# Designing a nanobody against UPF0235 protein FFONT_0032

Target, from Fervidicoccus: MPGKNGVAKSSIQIGNGFVDLIIYVKPKSKDTGIISERGELIFHSTQPPERGKVNASLIKFLSKLTGISSNKIEINRGEKDRVKTVRIYCDDPEKIVGLFAEYLSRE

Starting nanobody (both chains numbered sequentially): QVQLAETGGGLVQPGGARTLSCAASESIPSFFLLGWYRQAPGKPRELVAEITQKGHTKYGDSLKGRFTISRDNAANTVNLQMNNLAPEDTALYYCNAWGVRNLQQLDYWGQGTQVTVSS

In silico complex, binder last:
Amino acid sequence: MPGKNGVAKSSIQIGNGFVDLIIYVKPKSKDTGIISERGELIFHSTQPPERGKVNASLIKFLSKLTGISSNKIEINRGEKDRVKTVRIYCDDPEKIVGLFAEYLSRE
Amino acid sequence: QVQLAETGGGLVQPGGARTLSCAASESIPSFFLLGWYRQAPGKPRELVAEITQKGHTKYGDSLKGRFTISRDNAANTVNLQMNNLAPEDTALYYCNAWGVRNLQQLDYWGQGTQVTVSS
């Protein structure tokens, strides 16, 4: 059984003016949130699997978590619907990564 | 380049306690995520504990209640208090500091300190 892992560092990338996330999506969940498990970020959503609804839920969640306006959060659409690449445009990537660390390291 | 140095390892009796300390060679930004990991021979490295700038903590599932992580930003250290040690806690314990600085993701690791719980 894999042990509990720390923050999924490899799923968080930074650049000048942005933070990118690689995130797995699980629709039809009991609640909405992000967990870090086995080096992966997993977004649980109460929304059904229809693409528009889960994507909107993810953008809204990230906007609330980071304080970044929703229009600065983009989701890459690929052949693998359960895996998303998300770009968050921001002035201070260090702060945004810190907010994720605070959120993901809660018990 | 930050260097992390662990101290406090050694041989301990079952049921015993031990405090591990990790010192950084220079100041680490307080917003970095600090933590302890461990690896027993033949097993994957696993999270023991991590602590954020605001003091939020996360522990390995089997370790909550026995282990306590703390950080002292003024002293530039992170500590791990381990209680009620058992043979399964025998491992090489690593200090870790992770964060972003100057648009770089930085992931610092110590060389580790051995904790051996006698059977």
């Amino acid at each position: 059984m894999p042990g509990k892992n720390g923050v999924a560092k490899s799923s968080i990338q930074i650049g000048n003016g942005f933070v990118d996330l690689i995130i797995y999506v699980k629709p039809k969940s009991k609640d909405t949130g992000i967990i870090s498990e086995r080096g992966e970020l997993i977004f649980h959503s109460t929304q059904p699997p229809e693409r528009g609804k889960v994507n909107a839920s993810l953008i809204k969640f990230l906007s609330k978590l980071t304080g970044i306006s929703s229009n600065k959060i983009e989701i890459n659409r690929g052949e693998k619907d359960r895996v998303k690449t998300v770009r968050i445009y921001c002035d201070d990537p260090e702060k945004i990564v810190g907010l994720f660390a605070e959120y993901l390291s809660r018990e | 380049q930050v260097q992390l140095a662990e101290t406090g390892g050694g041989l301990v009796q079952p049921g015993g306690a031990r405090t591990l300390s990790c010192a950084a060679s220079e100041s680490i930004p307080s917003f970095f995520l600090l933590g302890w990991y461990r690896q027993a021979p033949g097993k994957p490295r696993e999270l023991v504990a991590e602590i954020t700038q605001k003091g939020h903590t996360k522990y390995g599932d089997s370790l909550k209640g026995r282990f306590t992580i703390s950080r002292d930003n003024a002293a530039n250290t992170v500590n791990l208090q381990m209680n009620n040690l058992a043979p399964e806690d025998t491992a090489l314990y690593y200090c870790n500091a992770w964060g972003v600085r100057n648009l770089q993701q930085l992931d610092y690791w110590g060389q580790g300190t051995q904790v051996t719980v006698s059977s």

Every structure and binding outcome here comes from computation rather than experiment.

## CDR2 and CDR1

The binder's Tyr59, in CDR2, forms a backbone hydrogen bond with target Glu107. Does Y59R leave binding intact?

Prediction: yes, essentially untouched. Arg59 finds no lasting partner, suggesting that this bond matters little. The starting design remains the parent, the best so far, on which each candidate is built.

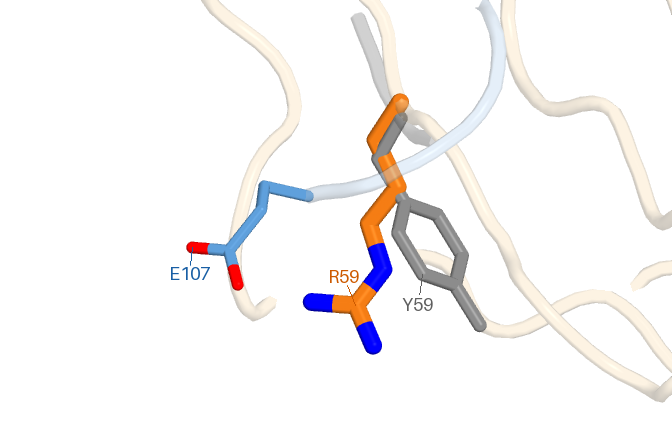
Y59R beside target Glu107, with the old side chain gray, the new one orange and target residues blue. Here and below, any dashes link polar atoms that lie close in one sampled model; a bond that most other predictions lack is treated as absent in the text.

Phe31, in CDR1, grazes target Glu94, while His56, in CDR2, hydrogen-bonds to target Glu102 and rests on Arg106. Would one anticipate weaker binding from F31D with H56K?

Prediction: yes, weaker. The nanobody docks differently, with Asp31 forming a salt bridge to target Arg82 and Lys56 brushing Lys80. The new charge pair apparently cannot replace the original fit.

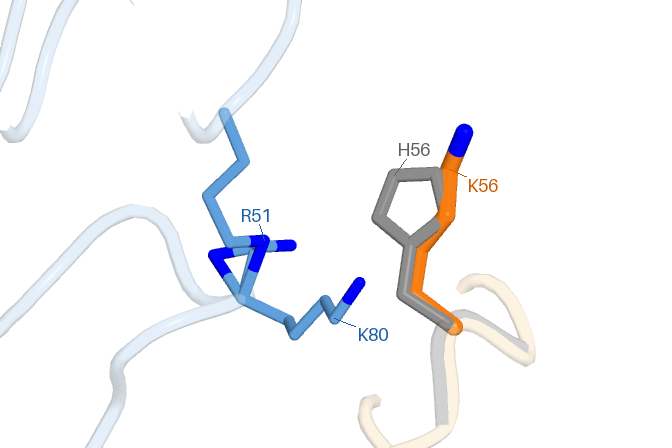
H56K near target Arg51 and Lys80, with the old binder laid onto the new pose.

## The CDR3 tip

Leu103 lies against target Asn16 and Pro93. Does L103W give the target a stronger partner?

Prediction: yes, a stronger one. Trp103 spreads over target Ile14, Gly17, Phe18, Cys90, Asp91 and Pro93, where its broad ring probably covers nonpolar surface that leucine cannot reach. This candidate becomes the parent.

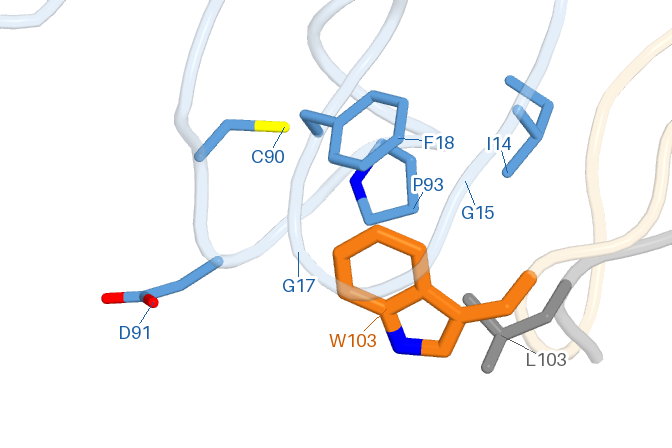
L103W among target Ile14, Gly17, Phe18, Cys90, Asp91 and Pro93.

## Around target Val7 and Glu102

Leu33, in CDR1, touches target Val7. Lys54, in CDR2, lies against target Glu102 and binds it through the backbone. In which direction does L33T with K54N push binding?

Prediction: sharply downward. No reliable complex emerges, so contacts cannot explain the loss. Putting polar threonine beside valine is one possible cause.

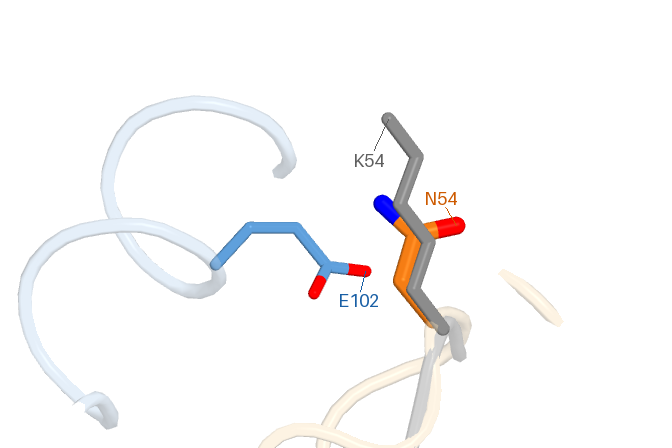
K54N near target Glu102, with the variant laid onto the parent's pose.

Glu50, in CDR2, hydrogen-bonds to target Ser105, and His56 bonds to both the side chain and backbone of target Glu102. Is the E50L, H56G candidate a stronger binder or a weaker one?

Prediction: much weaker, with no dependable pose. Both substitutions remove hydrogen-bonding side chains, and either could be responsible.

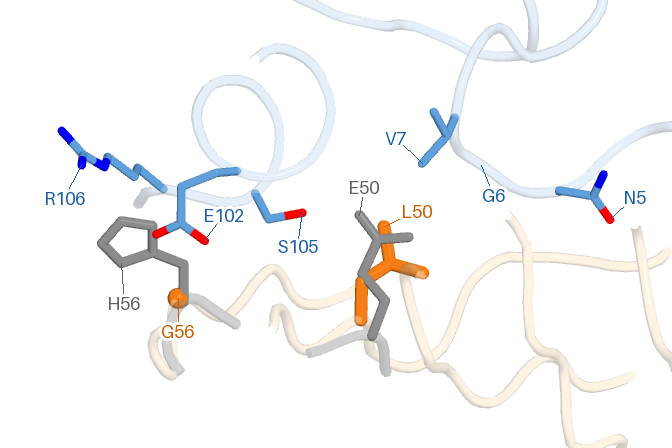
E50L and H56G near target Val7, Glu102, Ser105 and Arg106.

Gln53, in CDR2, holds target Glu102 through its backbone, alongside His56. What is the expected affinity change for Q53N with H56Y?

Prediction: a decrease. Asn53 loses steady contact, and Tyr56 touches target Glu102 but hydrogen-bonds to Arg106. The binder's Thr52 and Lys54 also lose hydrogen bonds to Glu102, which a new Lys54 salt bridge seemingly cannot offset.

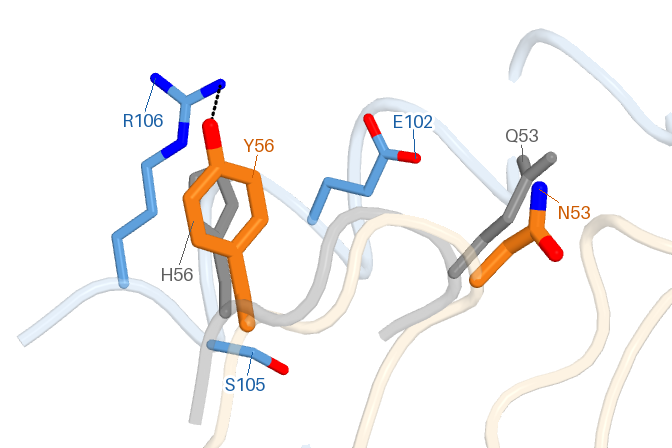
Q53N and H56Y beside target Glu102, Ser105 and Arg106.

## Both flanks of the interface

Lys58, in CDR2, bonds to the backbone of target Asn5 and touches Ser105 and Glu107. Trp103 covers the patch around target Phe18 and Pro93. Does K58N with W103Y leave binding intact?

Prediction: no, it is severely impaired. Asn58 hydrogen-bonds to target Ser105. Tyr103 bonds to the backbone of target Asp91 but packs only against Pro93, and that reduced coverage is the likelier problem.

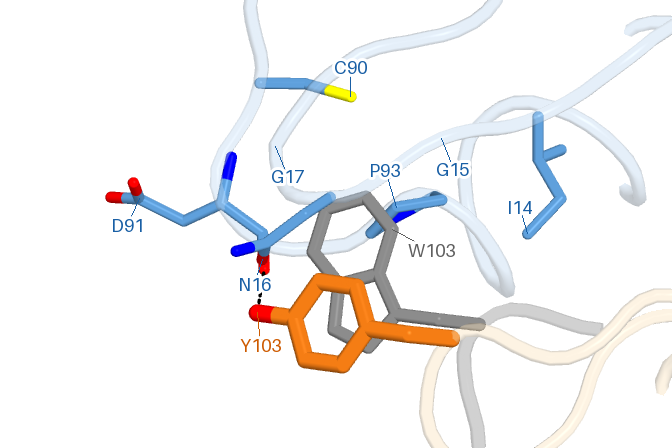
W103Y near target Ile14, Gly17, Cys90, Asp91 and Pro93.

Thr52, in CDR2, and His56 both hydrogen-bond to target Glu102. Would one anticipate weaker binding from T52S with H56R?

Prediction: yes, far weaker, and the pose is too uncertain to interpret. Arginine could pair with glutamate in principle, but the target's own Arg106 might repel it.

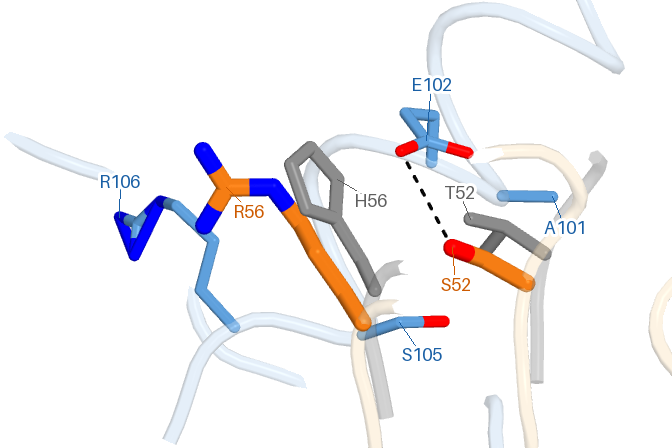
T52S and H56R near target Ala101, Glu102, Ser105 and Arg106.

Lys58 still meets target Asn5, Ser105 and Glu107, while Gln105, in CDR3, bonds to the backbone of target Ile12. Does K58N with Q105M give the target a stronger partner?

Prediction: yes, a stronger one. Met105 settles against target Ile12 and Ile14, plausible company for a flexible nonpolar chain. Asn58 takes over the bond to target Ser105 from Glu50, which now binds the backbone of target Val7, and framework Tyr37 bonds to target Lys9. Neither substitution can be credited alone, and both enter the parent.

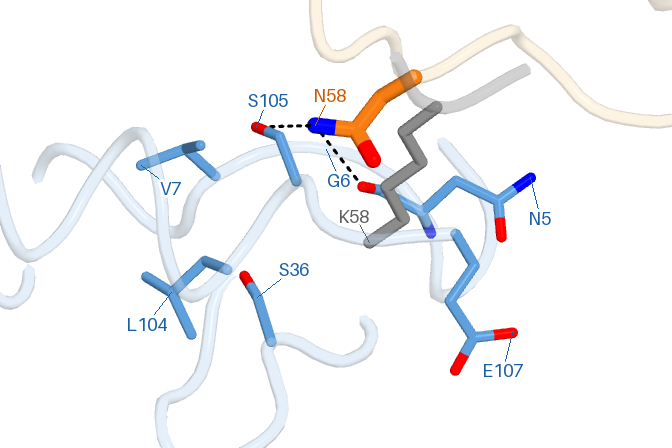
K58N among target Asn5, Gly6, Ser105 and Glu107.

## Binder positions 33 and 52 and their surroundings

Leu33 rests on target Val7, and Thr52 both touches and hydrogen-bonds to target Glu102. In which direction does the conservative pair L33I and T52S push binding?

Prediction: steeply downward. No credible pose remains to show why.

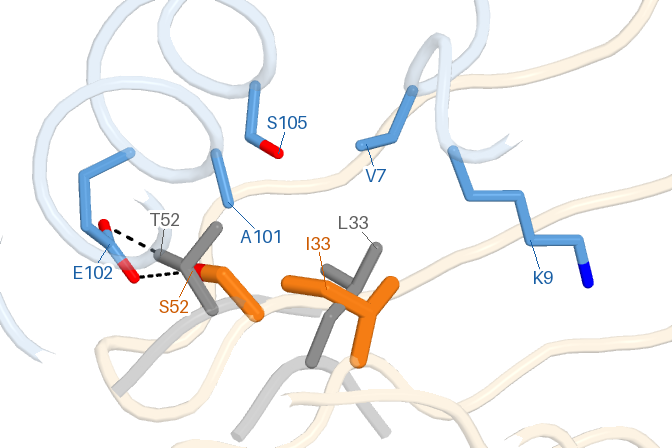
L33I and T52S near target Val7, Lys9, Ala101 and Glu102.

Now take only Leu33, the partner of target Val7. Is the L33I candidate a stronger binder or a weaker one?

Prediction: much weaker. Ile33 meets target Ala101 instead. The binder's Tyr37 loses target Lys9, though Asp107 gains a salt bridge to it. Isoleucine matches leucine in size but branches nearer the backbone, so shape probably matters.

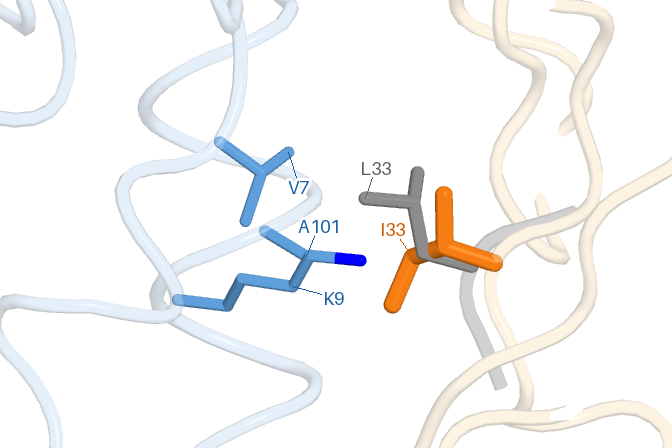
L33I beside target Val7, Lys9 and Ala101.

Thr52 sits against target Glu102 and hydrogen-bonds to it. What is the expected affinity change for T52S alone?

Prediction: a large decrease. Ser52 keeps both interactions, so local contacts do not explain it. Elsewhere, Asn58 loses its bond to target Ser105 and Trp103 leaves target Phe18 and Cys90. Threonine's methyl group may help position the whole binder.

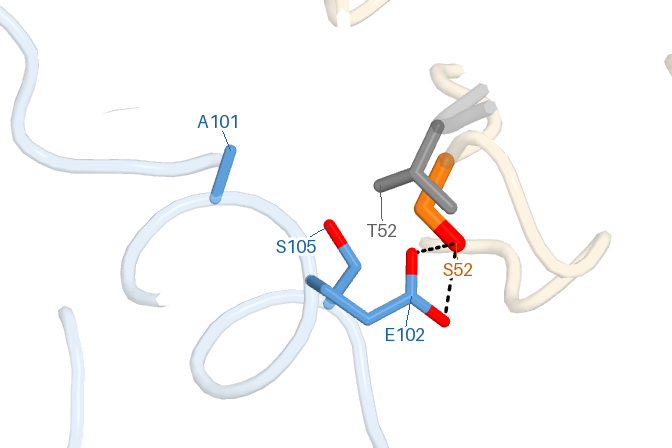
T52S beside target Ala101, Glu102 and Ser105.

Thr52 holds target Glu102, while Trp103 spans target Gly17, Phe18, Cys90, Asp91 and Pro93. Does T52S with W103L leave binding intact?

Prediction: no, it is badly impaired. Ser52 again holds Glu102, but Leu103 reaches only Pro93. Since T52S is costly by itself, leucine's share is unclear.

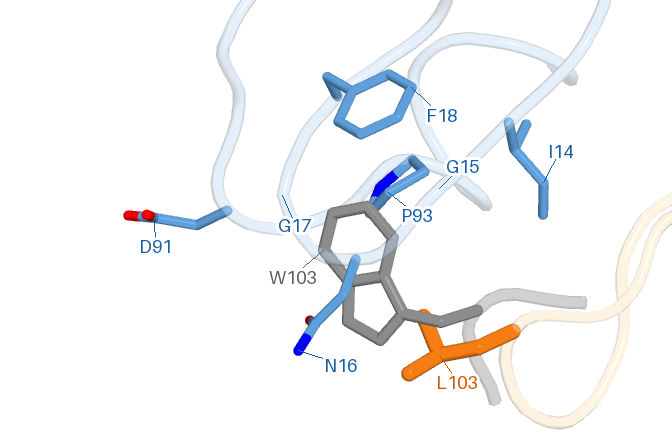
W103L near target Gly17, Phe18, Asp91 and Pro93.

Gln53 and Lys54 both bind target Glu102 through their backbones. Would one anticipate weaker binding from Q53R with K54Y?

Prediction: yes, far weaker. Arg53 only skims target Glu94 and Glu102, and Tyr54 touches Glu102, but both backbone bonds vanish. In CDR1, Phe32 replaces Phe31 against the target helix, suggesting that the bulkier pair shifts the loops.

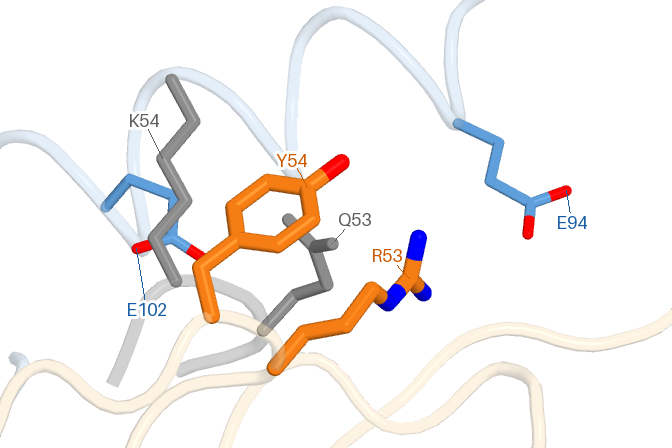
Q53R and K54Y near target Glu94 and Glu102.

Leu33 remains in contact with target Val7. Does L33V give the target a stronger partner?

Prediction: no, a much weaker one. Val33 loses Val7 and scarcely reaches target Ala101. Threonine, isoleucine and valine all branch at the beta carbon, which suggests that this site needs leucine's longer reach before the branch.

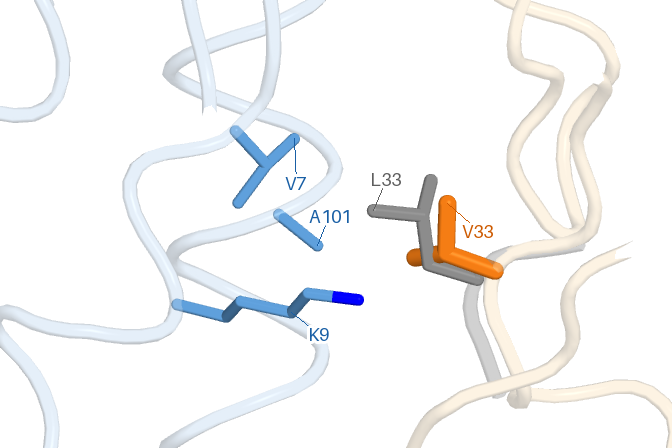
L33V beside target Val7, Lys9 and Ala101.

Thr52 bonds to target Glu102 through its side chain, and Lys54 through its backbone. In which direction does T52A with K54V push binding?

Prediction: downward. Val54 preserves the backbone bond, while Ala52 touches Glu102 without bonding, and Asn58 leaves target Ser105. Given the serine result, threonine's shape probably matters as well as its hydroxyl.

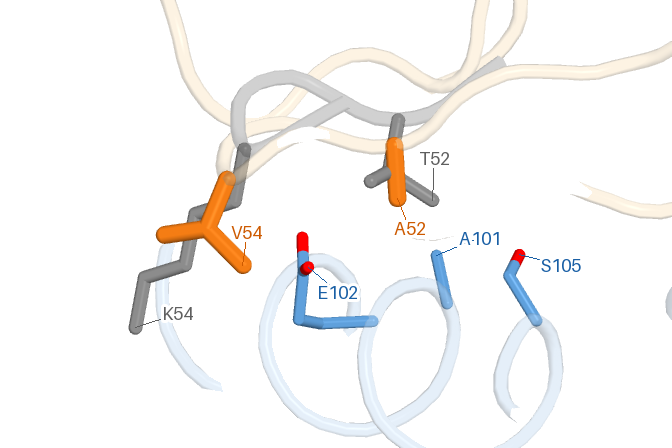
T52A and K54V beside target Ala101, Glu102 and Ser105.

## CDR3 beside target Glu94

The binder's Arg101 grazes target Glu94, and its Asn102 forms a backbone hydrogen bond to the same residue. Is the R101K, N102G candidate a stronger binder or a weaker one?

Prediction: stronger. Lys101 and Gly102 make the same contacts as before, leaving the gain unexplained. Glycine may ease the loop's turn, but neither substitution is tested alone. Both are kept.

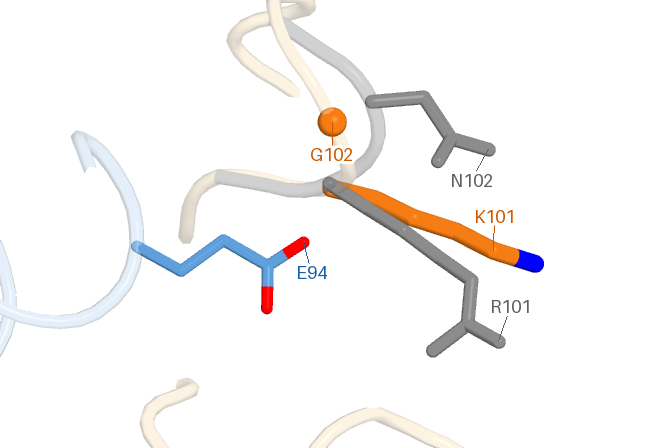
R101K and N102G beside target Glu94.

## What the target wants

The best design carries K58N, R101K, N102G, L103W and Q105M. It is predicted to bind far better than the start, with a confidently modelled interface.

Final sequence: QVQLAETGGGLVQPGGARTLSCAASESIPSFFLLGWYRQAPGKPRELVAEITQKGHTNYGDSLKGRFTISRDNAANTVNLQMNNLAPEDTALYYCNAWGVKGWQMLDYWGQGTQVTVSS

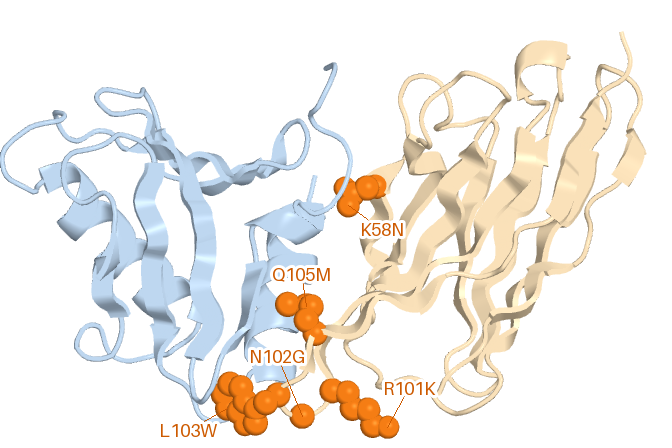
The final complex, with the target pale blue, the binder pale orange and the changed side chains as orange spheres.

The predictions favor broad nonpolar coverage from CDR3: tryptophan at 103 over target Phe18, Cys90 and Pro93, and methionine at 105 against target Ile12 and Ile14. The binder's Trp98 and Val100 pack around target Val97, and Tyr37 and Asn96 bond to target Lys9, though these four are never varied.

They also favor leucine at 33 against target Val7, and a precise polar grip on target Glu102 from Thr52, His56 and the backbones of 53 and 54. Asparagine at 58 suits target Ser105, glycine at 102 keeps the backbone bond to target Glu94, and position 59 tolerates arginine.

They disfavor beta-branched residues at 33, smaller ones at 52 and 103, and the bulky pair tried at 53 and 54. Every candidate replacing His56 is also predicted to bind worse, although each carries a second substitution.